# Side-chain edits in a minibinder against an archaeal L7Ae-family protein

The starting design, a 77-residue minibinder, sat with helices 2, 3 and 4 against a ribosomal L7Ae/L30e/S12e/Gadd45 family protein from a Nitrososphaerales archaeon. All structures and binding outcomes described here were predicted in silico, not measured.

Target sequence: MISKKDLEKVLRTIVKTGKVVIGSKEALRSVKGSKIVIYSSSLSEEKISNVVKECKSLEVPLMKFEGTSVDLGRICGRLYPISAMAIKSPGEGDLSLLIV

Starting design: NNHYSKKKVKETIDEIIEELRKIDPELGEKAKKVFDYLDPEELQGFAELYLNGTPEQRKEYIKVYSKFIEDKAKELQ

Backbone model:
């Protein structure tokens, strides 16, 4: 499994060089065309259950980040919460490190 | 794992808006619109960061929050 340190490097590269949709409303409504959707453990199970079927149907990986929205923001290089994010383009980041 | 009540979160968001308004009244109005748009989980995160911060950290958060608000307000236009 990817280490937290490697995850941080990959996510910061993707956020800096790629194209991402950040925010629970924005990200969870942007599954189509996404390479992967990542959500924090603080996001309610109800909201995630609503999107699981769509992710499965569209073959978009849905990854749970083991941490709060504050933790996910920090690991992405932000001093604000990220409860969910949809990666549209990884830029210079290596998506294969997120999908193990 | 500091889960704050909905009431405490709302009070904290209102306090953050007032701090932003002290910088610029227009920024305060943008913050009202942006925070009203965000989901409760996101508001919880903003409040949690602020409440768990030292006074010095809160000043830094307000600076970062002002930039976030300006960018998000443009996206919502």
């Amino acid at each position: 499994m990817i280490s937290k340190k490697d995850l941080e490097k990959v996510l910061r590269t993707i956020v800096k060089t790629g194209k991402v949709v950040i925010g629970s409303k924005e990200a969870l409504r942007s599954v189509k065309g996404s390479k992967i959707v990542i959500y924090s453990s603080s996001l309610s199970e109800e909201k995630i259950s609503n999107v699981v079927k769509e992710c499965k149907s569209l073959e978009v990986p849905l990854m749970k980040f083991e941490g709060t929205s504050v933790d996910l923001g920090r690991i992405c290089g932000r001093l604000y919460p990220i409860s969910a994010m949809a990666i549209k383009s990884p830029g210079e980041g290596d998506l294969s490190l997120l999908i193990v | 794992n500091n889960h704050y009540s909905k009431k405490k979160v709302k009070e904290t968001i209102d306090e953050i808006i007032e701090e932003l308004r002290k910088i610029d009244p227009e920024l305060g109005e943008k913050a009202k619109k942006v925070f009203d748009y965000l989901d409760p989980e996101e508001l919880q995160g903003f409040a949690e960061l602020y409440l768990n911060g030292t006074p010095e950290q809160r000043k830094e958060y307000i600076k970062v929050y002002s930039k976030f608000i300006e960018d998000k307000a443009k996206e919502l236009q």

On the polar side of the interface, binder Tyr37, Asp39, Glu41, Glu42 and Lys72 met target Ser24, Lys25, Glu26, Lys47 and Ser83. On the hydrophobic side, binder Phe46, Leu49, Val64 and Phe68 covered target Val70 and the loop bearing Leu79, Tyr80 and Pro81. Each candidate was compared with the parent sequence, the best design up to that point. Edited positions always belong to the binder.

## 1. Tyr37Asn + Glu42Lys

Tyr37 had lain against target Lys25 and Glu26, hydrogen-bonding to both, while Glu42 had bonded to target Ser83 and the Ser24 backbone. The candidate scored far below the parent sequence and could not be placed reliably. Ring loss or charge reversal could have been responsible.

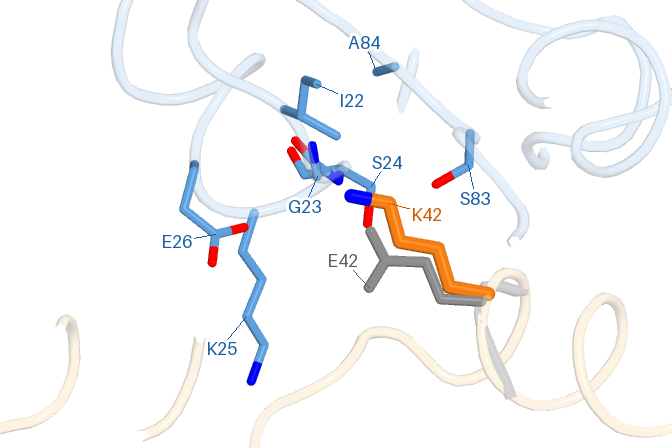
Glu42Lys laid onto the parent pose near target Ser24 and Ser83, with the old side chain gray, the new one orange and target residues blue. Dashes in these pictures mark polar contacts in a single prediction; the discussion ignores those that don't recur across predictions.

## 2. Glu41Asp + Gly45Phe

In helix 3, Glu41 had touched target Leu43 and formed a salt bridge with target Lys47; Gly45 had grazed target Ser69, Val70 and Pro81. Computed binding went down, and the pose was uncertain. The shorter acid may have lacked reach, or the ring may have crowded the interface.

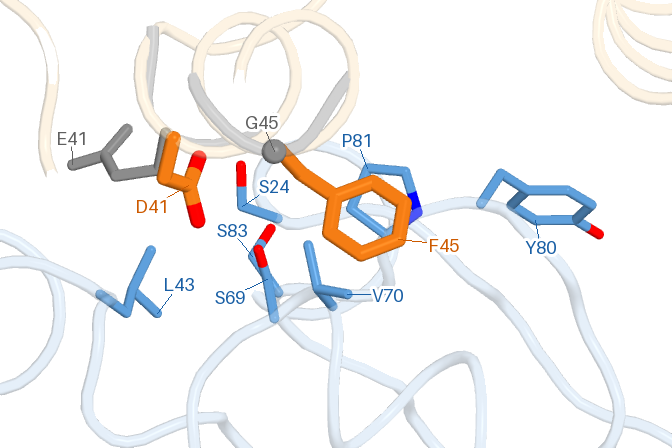
Glu41Asp + Gly45Phe superimposed on the parent pose, with target Leu43, Ser69, Val70 and Pro81.

## 3. Tyr37Phe + Asp39Asn

Tyr37 had hydrogen-bonded to target Glu26, and the loop residue Asp39 had bonded to target Ser24 and paired with target Lys25 and Lys47. These edits were predicted to be deleterious. No dependable pose emerged, but as both roughly preserved shape, the lost hydroxyl or charge probably mattered.

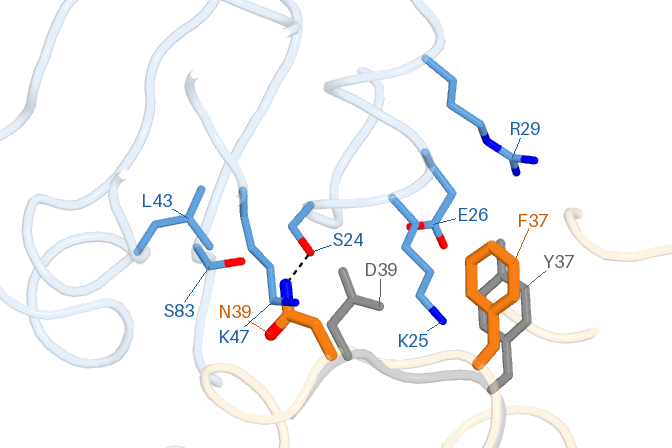
Tyr37Phe + Asp39Asn beside target Ser24, Lys25, Glu26 and Lys47.

## 4. Phe68Met

Phe68, in helix 4, had rested on target Tyr80. The edit was predicted to be neutral and was not kept. Methionine met the same ring, suggesting that a flexible nonpolar chain could serve here, although binder Glu41 lost touch with target Leu43.

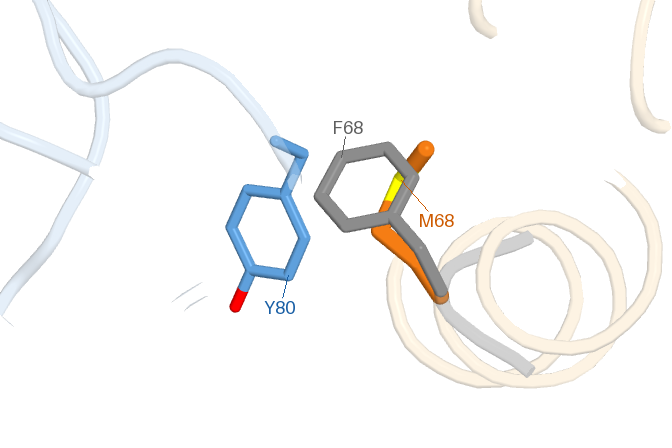
Phe68Met next to target Tyr80.

## 5. Asn2Tyr

Asn2, in the N-terminal loop, had made no lasting contact with the target. The candidate ranked about level with the parent sequence, which was retained. Tyrosine found no partner either, the likely reason, and binder Leu49 parted from target Tyr80 without evident cost.

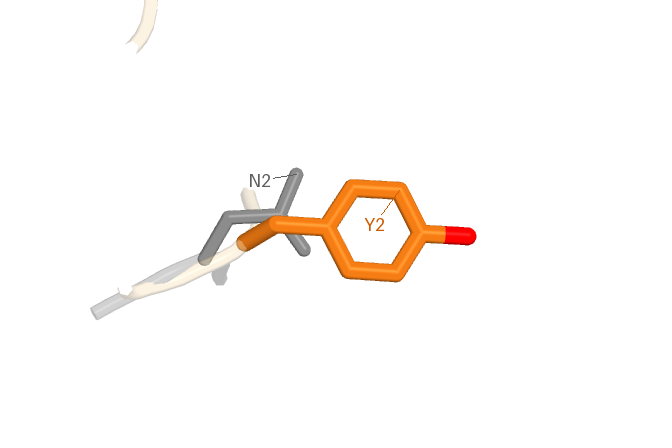
Asn2Tyr, with no target residue near enough to draw.

## 6. Tyr37Asp + Glu42Gln

Tyr37 had covered target Lys25 and Glu26, and Glu42 had hydrogen-bonded to target Ser24 and Ser83. This pair ranked lower, with no trustworthy pose. Trading a ring for an acid near target Glu26 may have been unfavorable, though neither edit was isolated.

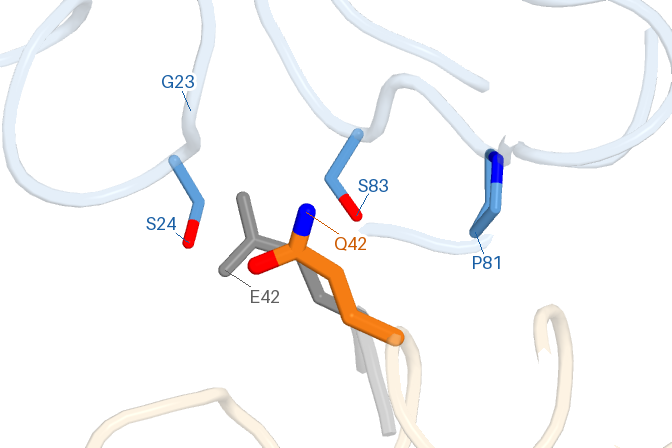
Glu42Gln with target Gly23, Ser24, Pro81 and Ser83.

## 7. Glu41Asn + Phe68Ile

Glu41 had paired with target Lys47, while Phe68 had leaned on target Tyr80. Computed binding fell sharply, and the binder's placement was unresolved. The missing charge was one plausible cause, and a poor fit of branched isoleucine another.

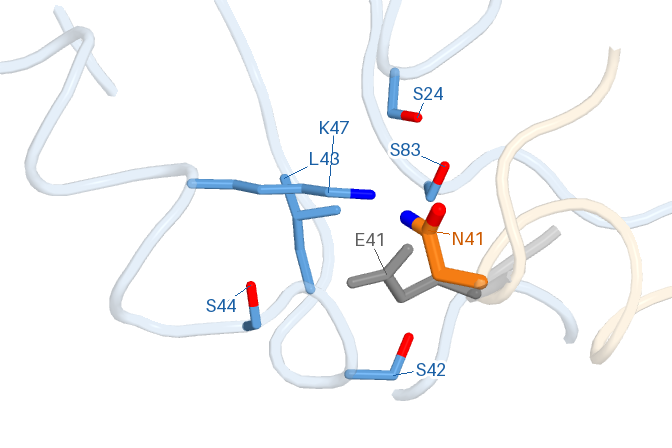
Glu41Asn overlaid on the parent pose near target Leu43, Ser44 and Lys47.

## 8. Glu41Lys

This edit reversed the charge of Glu41, which had contacted target Leu43 and Lys47. It was predicted to be strongly deleterious. Although no reliable pose was obtained, repulsion from target Lys47 was a reasonable inference. The aspartate and asparagine candidates were also consistent with a preference for a long acid here.

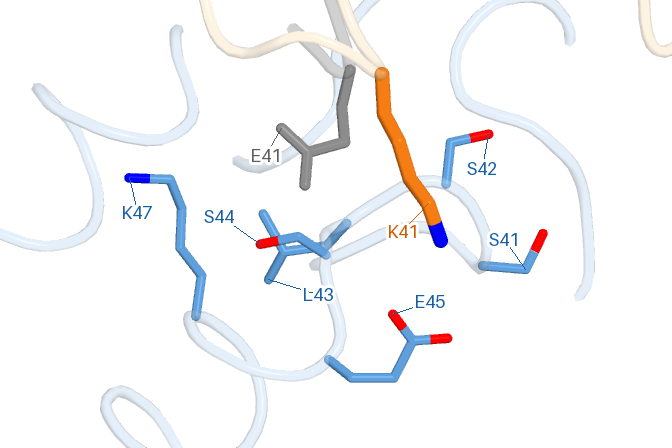
Glu41Lys near target Leu43, Glu45 and Lys47.

## 9. Phe46Trp

Phe46, in helix 3, had nestled against target Tyr80 and Pro81. Computed binding hardly moved, and the edit was dropped. Tryptophan kept both contacts, so the site apparently tolerated a larger ring without rewarding it. Binder Glu41 exchanged its contact with target Leu43 for a hydrogen bond to target Ser44.

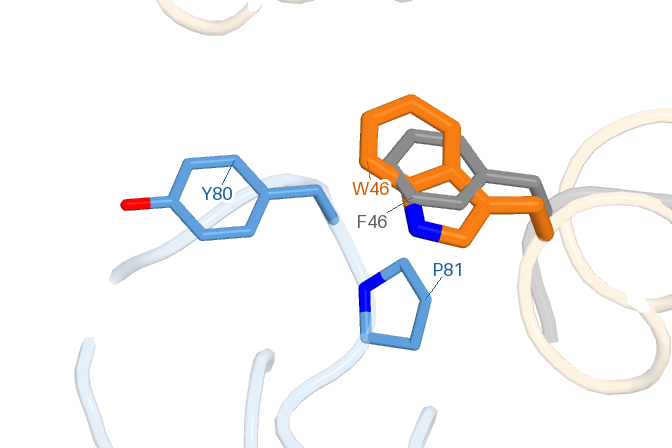
Phe46Trp against target Tyr80 and Pro81.

## 10. Asp39Tyr + Glu42Ser

Asp39 had bridged target Lys25 and Lys47, and both binder acids had hydrogen-bonded to target Ser24. The candidate ranked far lower and lacked a credible pose. A bulky neutral ring between two lysines may have been costly, but the two edits could not be separated.

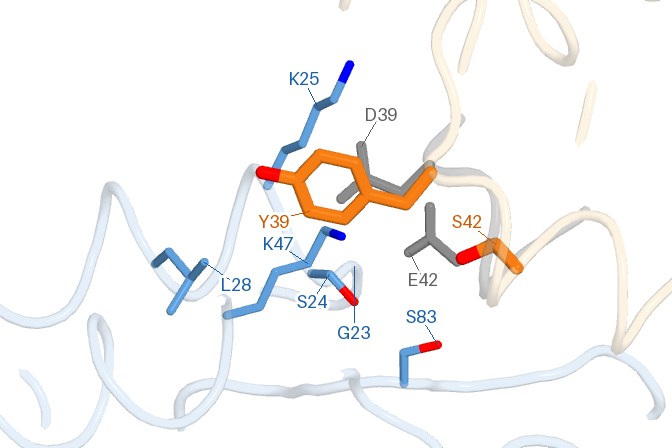
Asp39Tyr + Glu42Ser among target Ser24, Lys25, Lys47 and Ser83.

## 11. Tyr61Leu + Phe68Tyr

In helix 4, Tyr61 had lacked a steady partner and Phe68 had contacted target Tyr80. The candidate scored above the parent sequence and replaced it. Leu61 brushed target Leu79 and Tyr68 stayed on target Tyr80, while binder Glu41 left target Leu43. These small shifts did not clearly explain the gain or assign it to either edit.

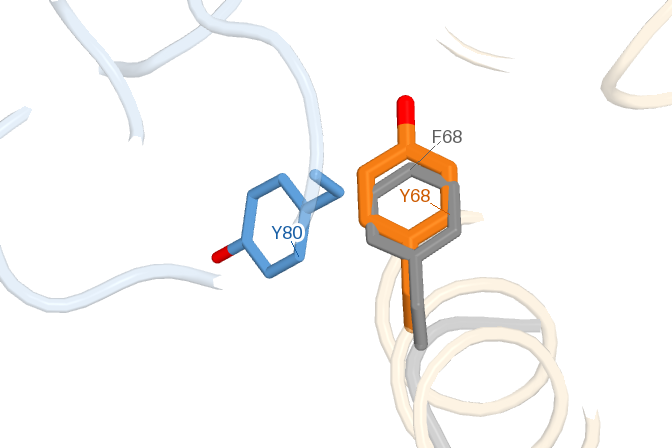
Phe68Tyr beside target Tyr80.

## 12. Glu42Asp + Leu49Glu

Glu42 had hydrogen-bonded to target Ser24 and Ser83, and Leu49, in helix 3, had sat against target Val70 and Tyr80. Computed binding dropped steeply. Asp42 still bonded to both serines, but Glu49 only skimmed the hydrophobic patch, and added contacts from binder Glu41 did not compensate. Placing a charge on a nonpolar surface seemed the likelier cause.

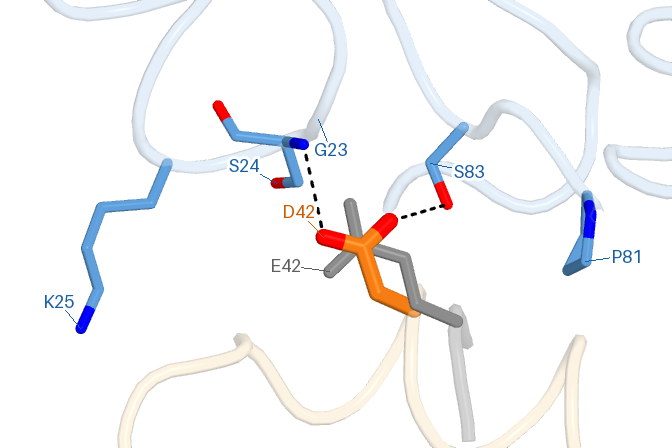
Glu42Asp with target Ser24, Lys25 and Ser83.

## 13. Glu60Ile + Glu75Arg

Both positions lay in helix 4, where Glu60 had no stable contact and Glu75 sat near the like-charged target Glu26. The pair was predicted to be beneficial and was carried forward. Ile60 lightly touched target Leu79, Arg75 held no steady contact, and binder Glu41 gained contacts with target Leu43 and the Ser44 backbone. Relief of repulsion, extra nonpolar cover or both may have helped.

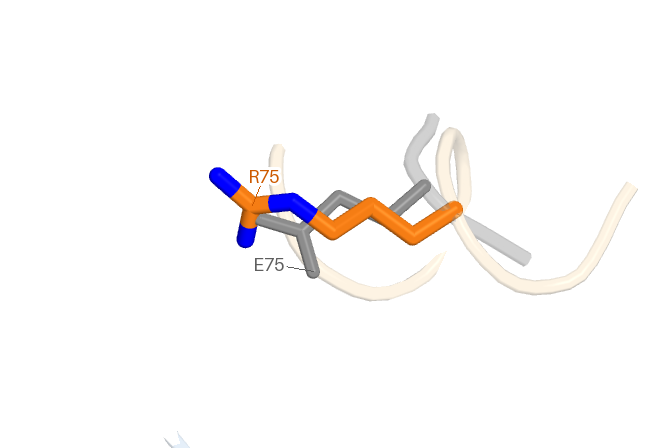
Glu75Arg, with no target residue within drawing distance.

## 14. Glu42Ser + Leu49Ile

Glu42 had engaged target Ser24 and Ser83, and Leu49 had covered target Val70 and Tyr80. The candidate scored below the parent sequence. Binder Ser42 bonded only to target Ser83, while Ile49 kept leucine's partners. Among other shifts, binder Tyr37 lost a hydrogen bond to target Arg29. Either serine's short reach or isoleucine's branching might have disturbed the fit.

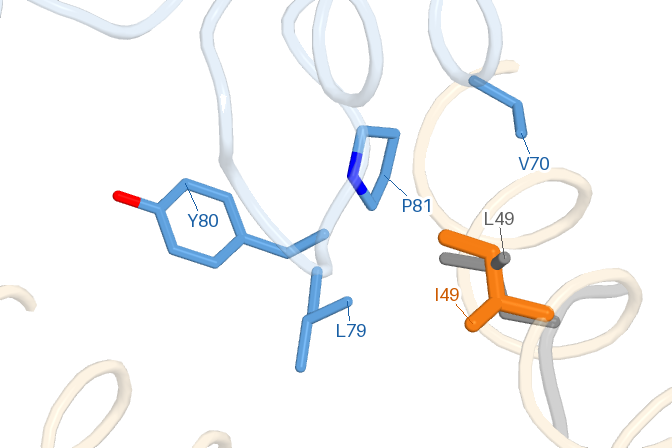
Leu49Ile facing target Val70, Leu79, Tyr80 and Pro81.

## 15. Tyr37Lys

Tyr37, in helix 2, had lain across target Lys25 and Glu26 and hydrogen-bonded to target Arg29. The edit ranked lower. Lysine preserved only the backbone hydrogen bond to target Lys25, and binder Glu41 changed partners. The tyrosine side chain therefore appeared to contribute through its ring, its hydroxyl or both.

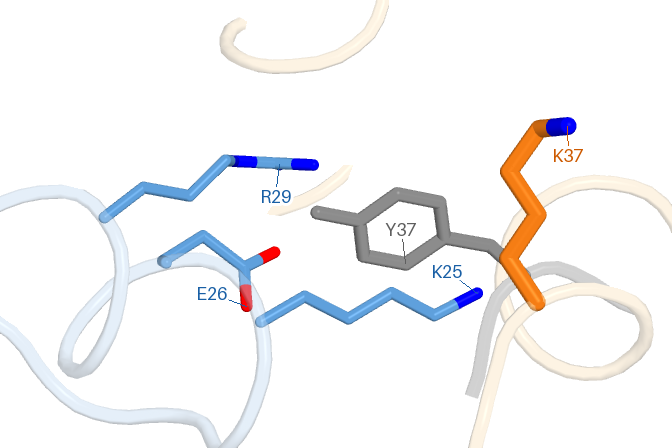
Tyr37Lys alongside target Lys25, Glu26 and Arg29.

## 16. Tyr65Trp

Tyr65, in helix 4, had made only glancing contact with target Leu79. Computed binding went up, and the edit entered the parent sequence. Trp65 hydrogen-bonded to the backbone of target Leu79, probably because its indole NH could reach a carbonyl that the tyrosine hydroxyl had missed.

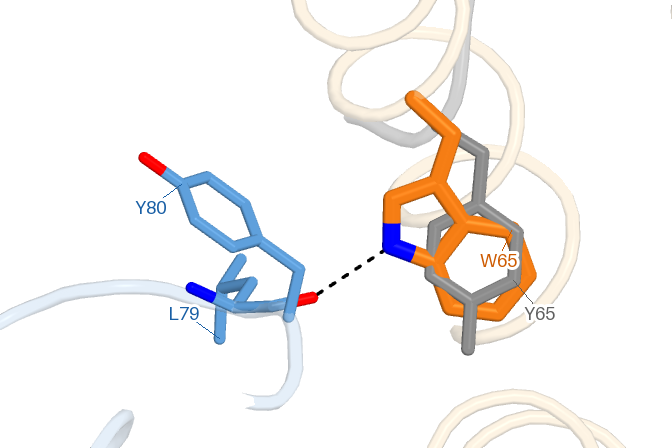
Tyr65Trp near target Leu79 and Tyr80.

## 17. Glu42Ser

Glu42 had bonded to the target Ser24 backbone and both touched and bonded to target Ser83. The edit was predicted to be neutral and was not adopted. Serine kept the bond to target Ser83, and binder Asp39 gained one to the same residue, perhaps compensating. This pointed toward Leu49Ile as the liability in candidate 14, although the parent sequences differed.

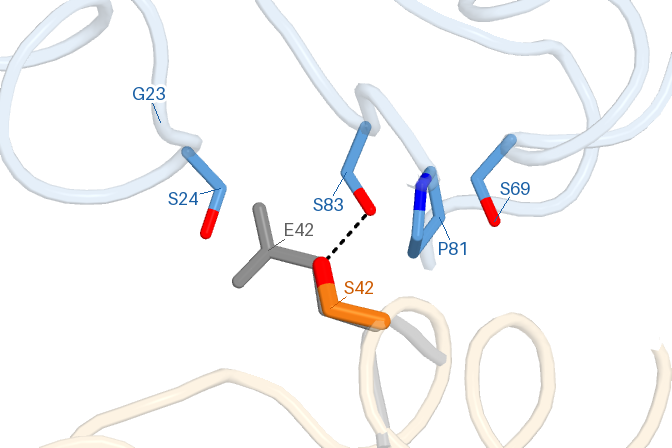
Glu42Ser with target Ser24, Ser69 and Ser83.

## 18. Glu42Phe + Leu49Ile

Glu42 had linked target Ser24 and Ser83, while Leu49 had rested on target Val70 and Tyr80. The candidate scored far below the parent sequence. Phe42 pressed on target Ser83 without hydrogen bonding, Ile49 kept both contacts, and binder Tyr37 again lost target Arg29. A large nonpolar ring probably suited this polar site poorly, on top of any cost from isoleucine.

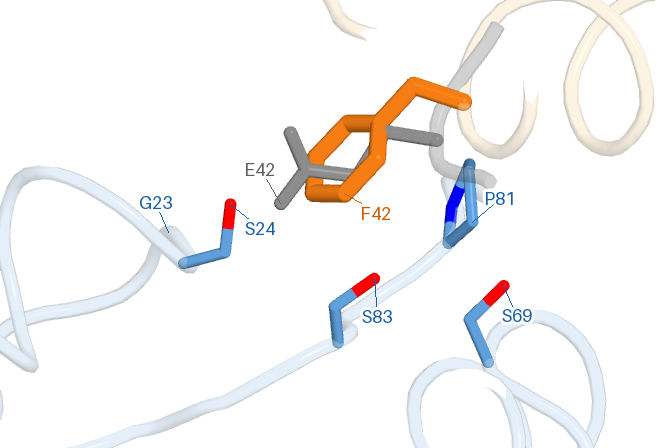
Glu42Phe near target Ser24, Pro81 and Ser83.

## 19. Lys72Thr + Arg75Lys

Lys72, in helix 4, had formed a salt bridge with target Glu26 and a hydrogen bond to the target Ile22 backbone; Arg75 had just reached target Glu26. The pair was predicted to be deleterious. Neither new residue held a contact. Threonine, short and uncharged, was the more likely cause, though it was not tested alone.

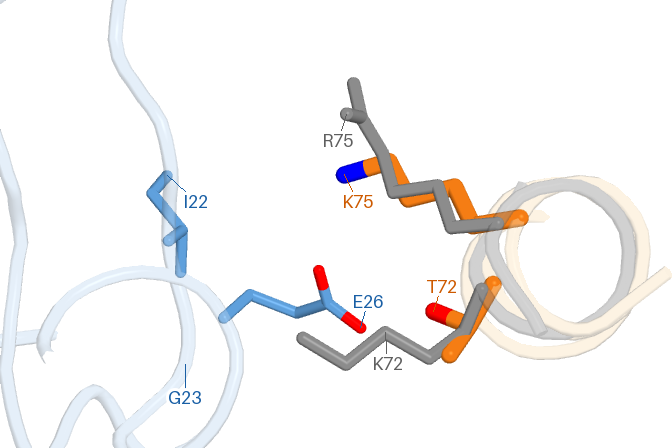
Lys72Thr + Arg75Lys with target Ile22, Gly23 and Glu26.

## The final design and what the target favored

Candidate 16 was the best design overall, ranking far higher than the start with a confidently predicted interface. It carried Glu60Ile + Tyr61Leu + Tyr65Trp + Phe68Tyr + Glu75Arg, all in helix 4.

Final design: NNHYSKKKVKETIDEIIEELRKIDPELGEKAKKVFDYLDPEELQGFAELYLNGTPEQRKILIKVWSKYIEDKAKRLQ

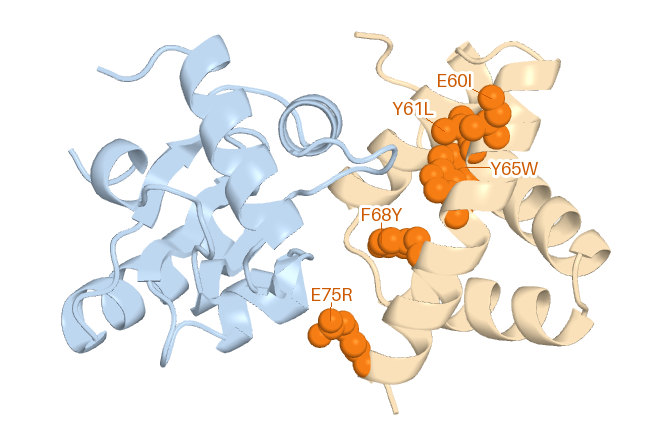
The final complex, with the target pale blue, the binder pale orange and side chains that differ from the start as orange spheres.

On the polar side, the predictions favored tyrosine at binder position 37, across target Lys25 and Glu26, and a long positive side chain at 72, reaching target Glu26 and Ile22. They also favored aspartate at 39 and glutamate at 41, although Glu41 was not among the final model's main contacts, and positions 39 and 72 were edited only in pairs. Position 42 accepted either glutamate or serine as a hydrogen-bonding partner for target Ser83.

Around target Val70, Leu79, Tyr80 and Pro81, the predictions favored an aromatic ring at binder position 46, leucine at 49 and tryptophan at 65, the only gain traced to a single edit. Position 68 accommodated phenylalanine, methionine or tyrosine, and binder Val64, never edited, stayed against target Leu79. The features to avoid, as far as the computed outcomes could separate them, were lysine at 37 or 41, a bulky ring at 39, 42 or 45, a charged or β-branched residue at 49, and an acid close to target Glu26.